Mutations of a nanobody designed against ribosome-binding factor A

The target was ribosome-binding factor A from Betaproteobacteria, a protein that assists maturation of the small ribosomal subunit. Its site comprised a set of strands with neighbouring helices and loops, and mixed nonpolar, polar and charged side chains.

Target sequence: MPKNFTRSDRIAQQLQRDLAELIRAELDHPKASLITITDVEVTRDYSHAKVFYTFLGTAEEAEAIAAKLEAAKGYLRSELARGFKLFKMPELHFHYDHSVEQGMHLDSLIAEAGRLPKAPDEEA

Starting nanobody: QVQLQESGGGLVQAGGSLRLSCKASGISLSYYTVTWYRQAPGKERELVALITSTGGSNTVDSVKGRFTISRDNVQNTVYLEMNNLKPEDTAVYYCNATRRSSKESYWGQGTQVTVSS

Co-folded model of the target and the binder:
């Protein structure tokens, strides 16, 4: 765990853990367990939290998940405020984290171009 | 210099078990999301499992209940424990470490897993 992070960074890490548990337990969707909160960024004044997530199901299911999260963000914030005992609870903003799917896609494009993998051992 | 090295692959009979390791040098994996991917010959690379810097983990439905991802920050290593292996699990397995705040992404070279029927 990084020790050099600000107080907002520590709160972001706690939100990441608690949101993951709360979504798994409370979100009204049968595949809520496939949601992974990959990062949380909290503004320095604690007014806003960007919540980055990925979903390990189909693209069509991901659309439904995004809608469920958006509809539930006020409820999730209220439940977090009850557990956190913070003076101020940030507004939640859900953002899909495409880096996981991009990892699958980027290497496929490189292989299609007929080039070697981007391995640093080529330079040794 | 950042390096990720996968190990623990090999040939195993169907129903068997393997434990893959992704060991890092040059970075502390405790700050990274680590994702396992696999790629069978002639197929697109696919996601298998991930574990975040705060310890949240997940696996895709096709391996749920059979594969477990875990993290050992003292050894700077992420593991993929694979149980009840099937021939369709045959692939090269890759680990990837990403960190959103720095936009870093590092890949290992892969380890071959072959499951015979």
């Amino acid at each position: 765990m990084p020790k050099n992070f600000t107080r907002s960074d520590r709160i972001a890490q706690q939100l990441q853990r608690d949101l993951a548990e709360l979504i798994r337990a409370e979100l009204d969707h049968p595949k809520a367990s496939l949601i992974t909160i990959t990062d949380v960024e909290v503004t320095r004044d604690y007014s806003h939290a960007k919540v980055f997530y990925t979903f390990l199901g189909t693209a069509e299911e991901a659309e439904a998940i995004a809608a469920k999260l958006e509809a539930a963000k006020g409820y999730l914030r209220s439940e977090l405020a009850r557990g956190f005992k913070l003076f101020k609870m940030p507004e939640l903003h859900f953002h899909y984290d495409h880096s996981v799917e991009q990892g699958m896609h980027l290497d496929s494009l490189i292989a299609e171009a007929g080039r070697l993998p981007k391995a640093p051992d080529e330079e040794a | 210099q950042v390096q990720l090295q996968e190990s623990g692959g090999g040939l195993v009979q169907a129903g068997g078990s393997l434990r893959l390791s992704c060991k890092a040098s040059g970075i502390s994996l405790s700050y990274y999301t680590v994702t396992w991917y696999r790629q069978a010959p002639g197929k697109e690379r696919e996601l298998v499992a991930l574990i975040t810097s705060t310890g949240g983990s997940n696996t895709v439905d096709s391996v749920k209940g059979r594969f477990t991802i875990s993290r050992d920050n003292v050894q700077n290593t992420v593991y993929l424990e694979m149980n009840n292996l099937k021939p369709e699990d045959t692939a090269v397995y890759y680990c990837n470490a990403t960190r959103r705040s720095s936009k870093e992404s590092y890949w290992g070279q892969g380890t071959q897993v072959t499951v015979s029927s």

All structures were predicted, and all outcomes were computed from their interfaces rather than measured. Each step mutated the incumbent, the best binder so far, which was replaced only when a variant ranked higher. Residues were numbered sequentially along each chain, without an antibody scheme.

The first step was Tyr31→Asp/Asn58→Glu/Arg99→Phe. Binder Tyr31 had rested on target Met1, Asn58 had hydrogen-bonded to target Thr36 and the Ser33 backbone while touching Leu34 and Leu56, and binder Arg99 had lacked a regular partner. The variant ranked far lower and could not be placed reliably on the target. Two new negative charges may have been costly to bury, although no mutation was isolated.

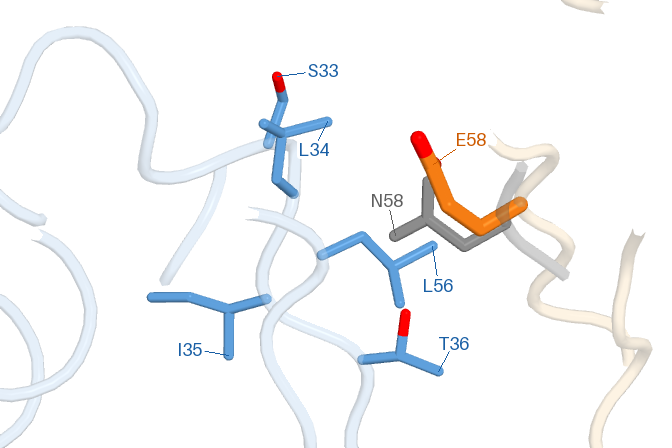
Asn58→Glu, with the old side chain gray, the new one orange, and target residues including Ser33, Thr36 and Leu56 blue. Only one of the repeated predictions is pictured each time, with dashes for its possible hydrogen bonds; the discussion ignores those that don't recur across predictions.

Leu50→Pro replaced a CDR2 residue that had lain against target Thr36. It ranked far lower, with no dependable binding arrangement predicted. Proline lacks a backbone amide hydrogen and probably distorted the binder's strand.

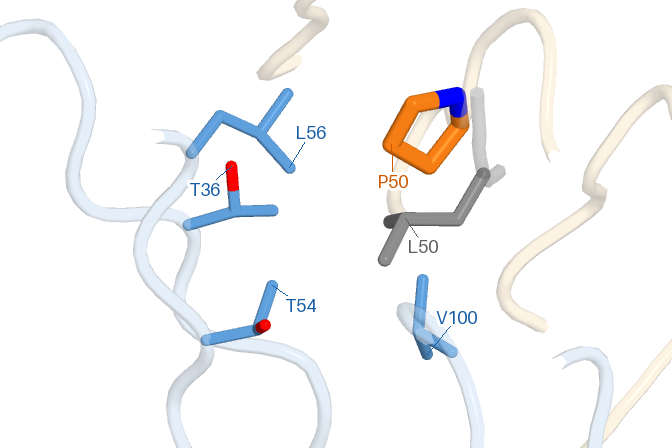
Leu50→Pro beside target Thr36, Leu56 and Val100.

Tyr31→Leu removed the CDR1 ring that had touched target Met1. The ranking hardly moved, so the starting design stayed. Leucine found no lasting partner, the binder shifted, and its Thr54 left target Arg17. The Met1 contact apparently contributed little.

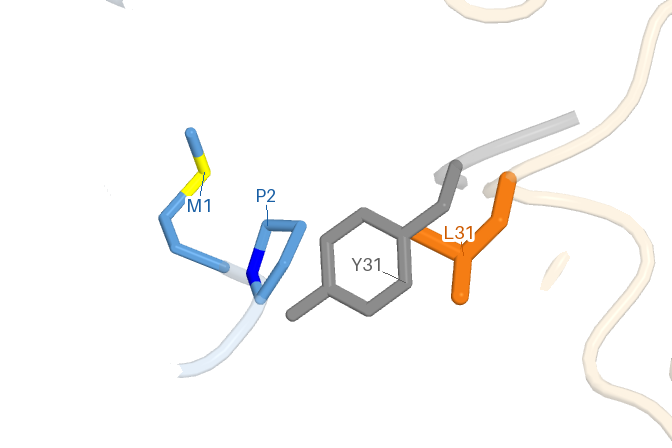
Tyr31→Leu near target Met1 and Pro2.

Leu50→Met/Thr54→Asn/Asn58→Leu altered three CDR2 residues, which had contacted, respectively, target Thr36, the helix bearing Gln13, Gln16 and Arg17, and the patch around Leu34. This combination ranked lower. Met50 additionally reached target Thr38, but Asn54 kept only target Gln16, and Leu58 only target Leu56. The losses plausibly outweighed the gain, though their separate costs were unknown.

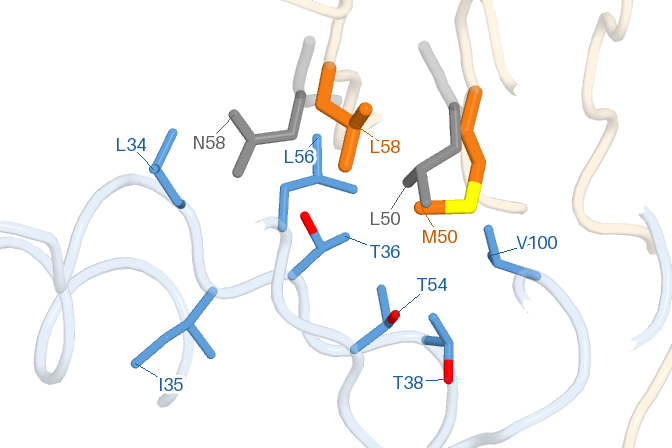
Asn58→Leu and Leu50→Met among target Leu34, Thr36, Thr38 and Leu56.

Thr54→Ser took a methyl group from the residue spanning target Gln13, Gln16 and Arg17. The result ranked lower. Serine retained packing with the latter two but lost Gln13 and the hydrogen bond to Gln16, suggesting that so small a side chain covered the helix poorly.

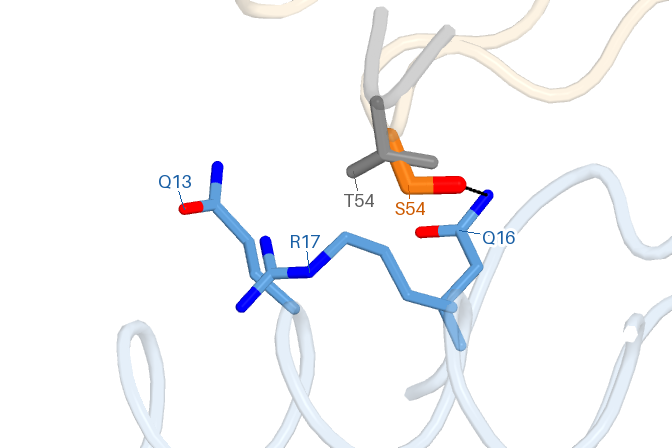
Thr54→Ser against target Gln13, Gln16 and Arg17.

Thr33→Phe enlarged a CDR1 residue that had only grazed target Thr38. It ranked higher and became the incumbent. The ring settled against Thr38, and the binder moved so that its Arg100 and Ser101 formed backbone hydrogen bonds with target Asp39. Phenylalanine probably filled spare room over the strand and helped seat CDR3.

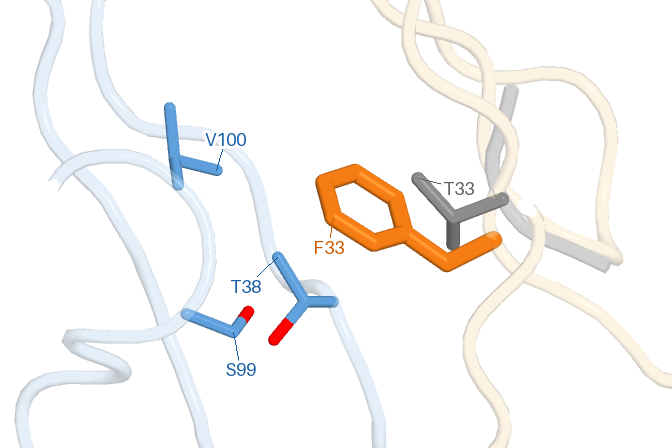
Thr33→Phe beside target Thr38, Ser99 and Val100.

Next came Arg100→Ile, where arginine had lain against target Asp39 and Phe52 besides making its backbone bond. The variant ranked higher and was carried forward. Isoleucine lost that bond but kept both packing partners and added target Asp97, while binder Ser101 gained another hydrogen bond to Asp39. Despite the nearby acids, a compact nonpolar residue seemed to suit the Phe52 ring better than a long, charged one.

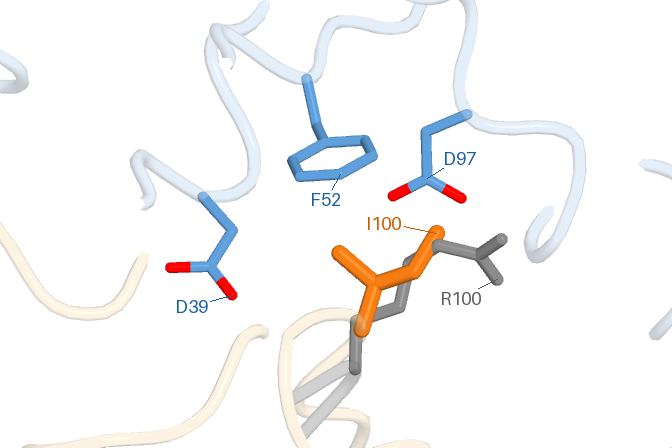
Arg100→Ile among target Asp39, Phe52 and Asp97.

Asn58→Val changed a residue whose only remaining partner was target Leu56. It ranked about level and was not retained. Valine touched the same leucine, although the binder shifted and its Leu50 lost that contact. The amide was apparently dispensable by this stage.

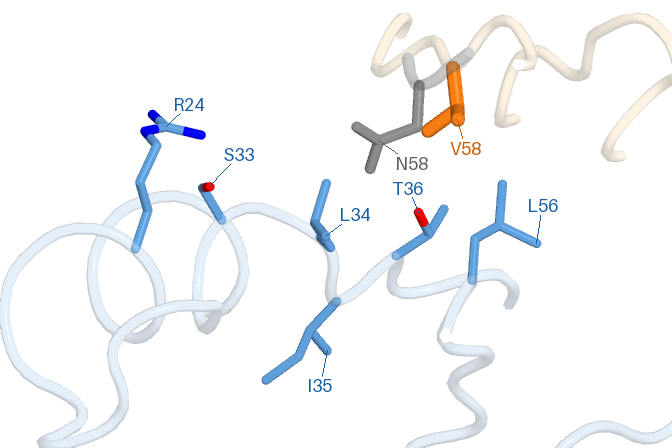
Asn58→Val near target Leu34, Thr36 and Leu56.

Before Thr54→Leu/Thr98→Lys/Ser101→Arg, Thr54 had covered its three target helix partners, Thr98 had brushed target Ser99, and Ser101 had bonded twice to target Asp39 while touching Glu41. The variant ranked far lower. Arg101 formed salt bridges with target Asp9 and Asp39, but the serine's hydrogen bonds vanished, Leu54 missed target Arg17, and the binder moved. The new charge pairs seemingly could not offset the disturbed fit.

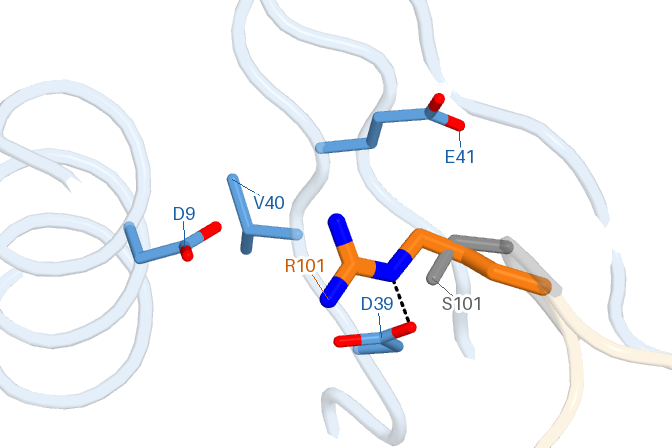
Ser101→Arg with target Asp9, Asp39 and Glu41.

Thr54→Arg/Ser57→Asp/Ile100→Val involved the same helix contact, a serine without a stable partner, and the isoleucine on target Asp39, Phe52 and Asp97. Together they ranked lower. Arg54 preserved the helix contacts and Asp57 stayed unengaged, while binder Val100 packed only against target Phe52 and regained the backbone bond to Asp39. These contacts offered no clear explanation.

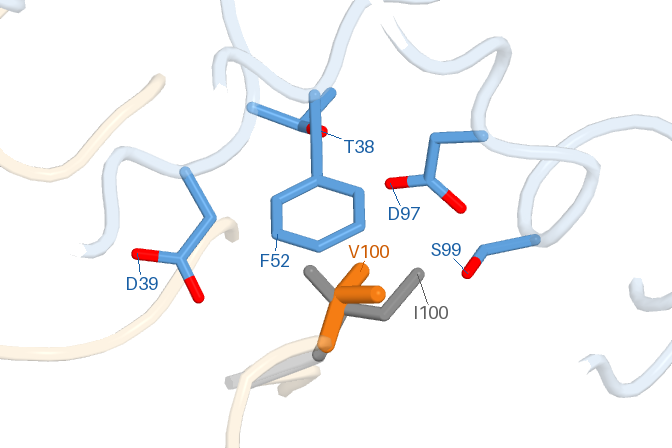
Ile100→Val near target Asp39, Phe52 and Asp97.

In Tyr31→Phe/Ser57→Gly/Arg99→Gly, the tyrosine had by now been resting on target Phe5, the serine had been free, and the arginine had skimmed target Asp9 and Asp39. This design ranked far below the incumbent. Phe31 scarcely reached target Phe5, and the displaced binder lost both bonds between its Ser101 and target Asp39. Two glycines may have made the loops too flexible.

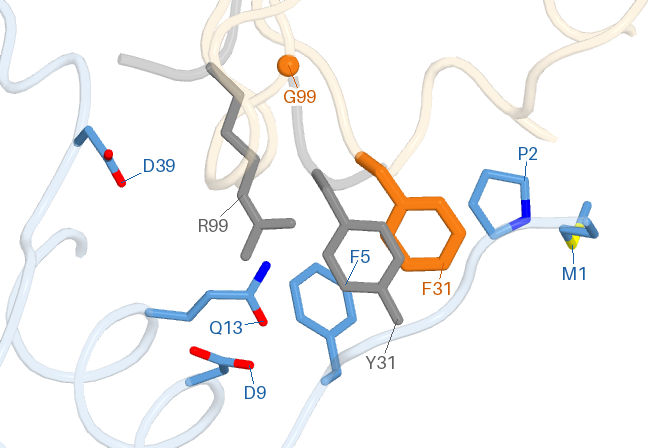
Tyr31→Phe and Arg99→Gly with target Phe5, Asp9, Gln13 and Asp39.

Thr54→Tyr put a ring where threonine had met target Gln13, Gln16 and Arg17. The rank was essentially unchanged, and threonine stayed. Tyrosine exchanged target Gln13 for Ala20 farther along the helix, apparently an even trade.

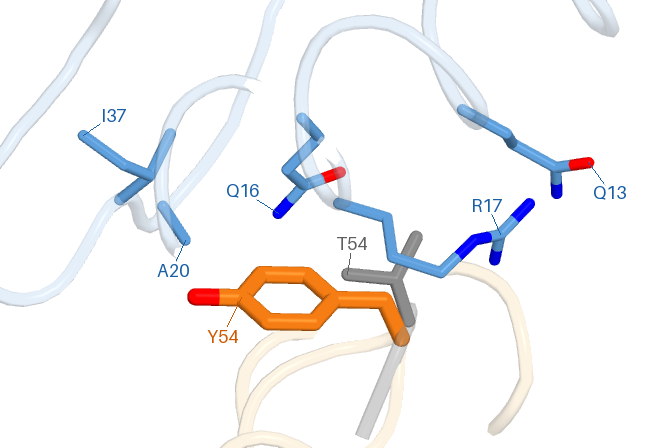
Thr54→Tyr alongside target Gln13, Gln16, Arg17 and Ala20.

Tyr31→Leu/Thr52→Tyr/Ser101→Arg replaced the tyrosine on target Phe5, a threonine lightly touching target Gln16, Thr36 and Ile37, and the serine bonded to target Asp39. It ranked far lower. No trustworthy placement emerged, so contacts could not reveal which mutation was responsible.

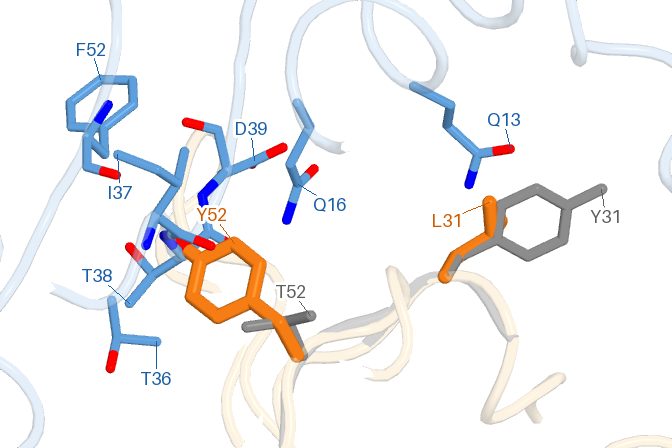
Tyr31→Leu and Thr52→Tyr, superimposed on the earlier design's pose, near target Gln13, Gln16, Thr36 and Ile37.

Thr52→Tyr was then made alone, at that light contact with target Gln16, Thr36 and Ile37. By itself it ranked far lower. The ring leaned on Thr36 and the binder shifted, suggesting too little space for an aromatic group.

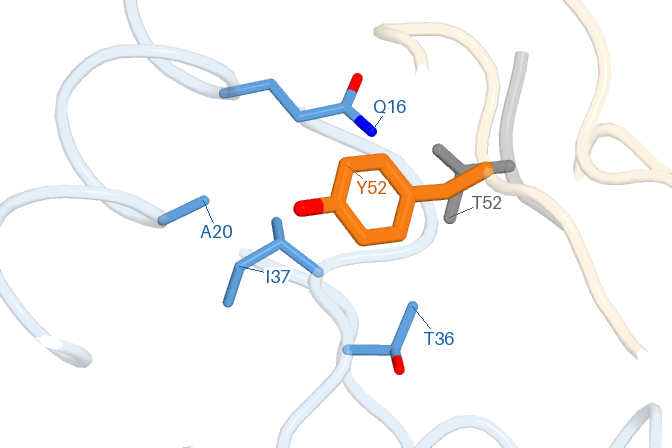
Thr52→Tyr beside target Gln16, Thr36 and Ile37.

Thr52→Phe placed a ring without the hydroxyl among the same neighbours. It too ranked far lower. Phenylalanine contacted target Thr36 and Thr38, so the shared penalty probably came from ring bulk or the loss of threonine, rather than from tyrosine's hydroxyl.

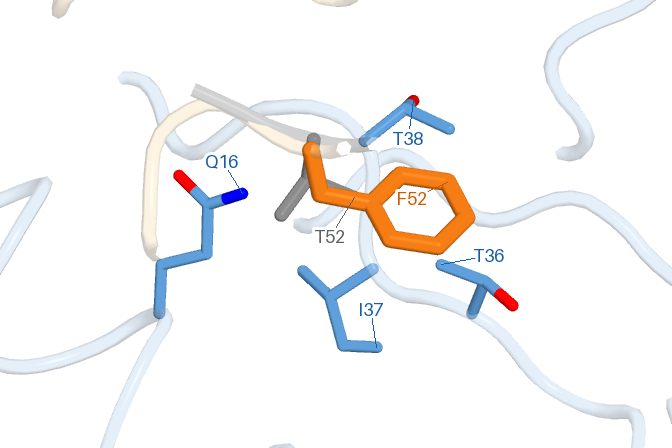
Thr52→Phe beside target Gln16, Thr36 and Thr38.

Ser30→Glu/Thr54→Val/Ile100→Ala changed a serine just reaching target Gln13, the threonine on that helix, and the isoleucine on target Asp39, Phe52 and Asp97. The variant ranked higher, and all three mutations entered the incumbent. Glu30 made a backbone hydrogen bond with target Gln13, and Val54, shaped like threonine, kept all three helix partners. Ala100 touched target Phe52 and recovered the backbone bond to Asp39. The added bonds may have helped, but no single mutation could be credited.

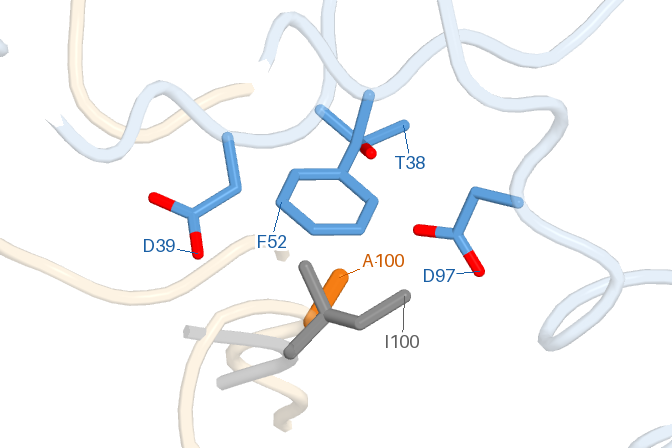
Ile100→Ala among target Asp39, Phe52 and Asp97.

Tyr31→Asp/Val54→Tyr/Arg99→Tyr followed. Tyr31 had contacted target Phe5 and Gln13, Val54 had covered the helix, and Arg99 had formed a salt bridge with target Asp9. A far lower rank resulted. Although Tyr54 hydrogen-bonded to target Gln13, Asp31 hardly met target Phe5, Tyr99 lay on target Lys3, and binder Ala100 lost both partners. Losing the ring at 31 and the salt bridge may have unseated the loops.

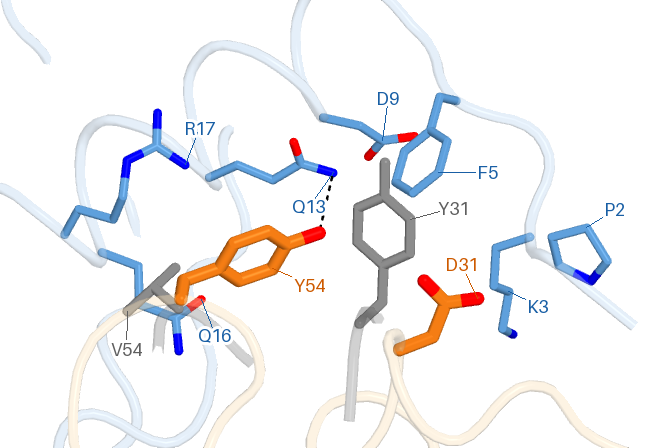
Val54→Tyr and Tyr31→Asp with target Phe5, Gln13, Gln16 and Arg17.

Phe33→Tyr added a hydroxyl to the ring lying on target Thr38 and Val100. It ranked about equal, and phenylalanine remained. Tyrosine kept target Thr38 and bonded to Asp97 but left Val100, while binder Ser53 lost its bond to target Gln16. Gains and losses appeared to cancel.

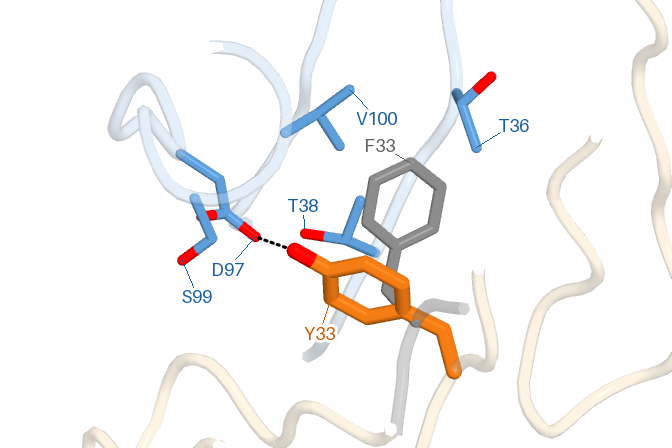
Phe33→Tyr near target Thr38, Asp97 and Val100.

The best design overall carried Ser30→Glu/Thr33→Phe/Thr54→Val/Arg100→Ala and ranked far higher than the start.

Final sequence: QVQLQESGGGLVQAGGSLRLSCKASGISLEYYFVTWYRQAPGKERELVALITSVGGSNTVDSVKGRFTISRDNVQNTVYLEMNNLKPEDTAVYYCNATRASSKESYWGQGTQVTVSS

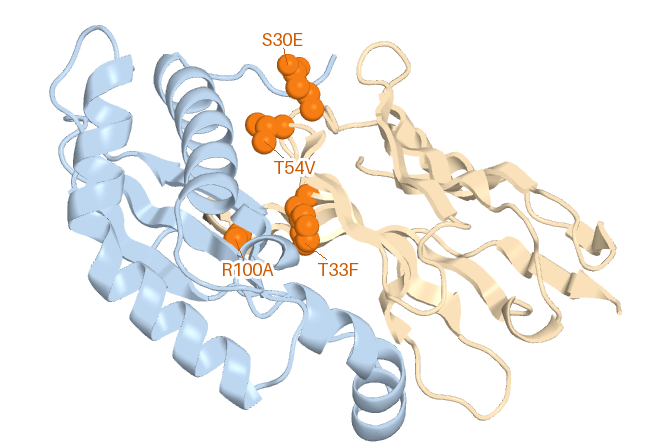
The final complex, with the target pale blue, the binder pale orange, and side chains differing from the start as orange spheres.

Against this target, the predictions favored an aromatic ring at binder position 33 over target Thr38, a compact nonpolar residue at 100 against target Phe52, and serine at 101 hydrogen-bonded to target Asp39. On the target helix bearing Gln13, Gln16 and Arg17, they accepted threonine, valine or tyrosine at binder position 54, with binder Glu30 and Ser53 supplying hydrogen bonds in the final model. Binder Tyr31 on target Phe5 and binder Arg99 paired with target Asp9 extended that interface, though neither contact was tested alone. Binder Leu50 and Asn58 covered target Leu56, and the unmutated framework residues Tyr37, Arg45, Leu47 and Trp107 held the target helix from Val100 to Asp107.

The predictions disfavored proline at binder position 50, aromatic rings at 52 and serine at 54. Aspartate at 31, arginine at 101 and replacements of Arg99 also looked best avoided, with less certainty because they appeared only in combinations.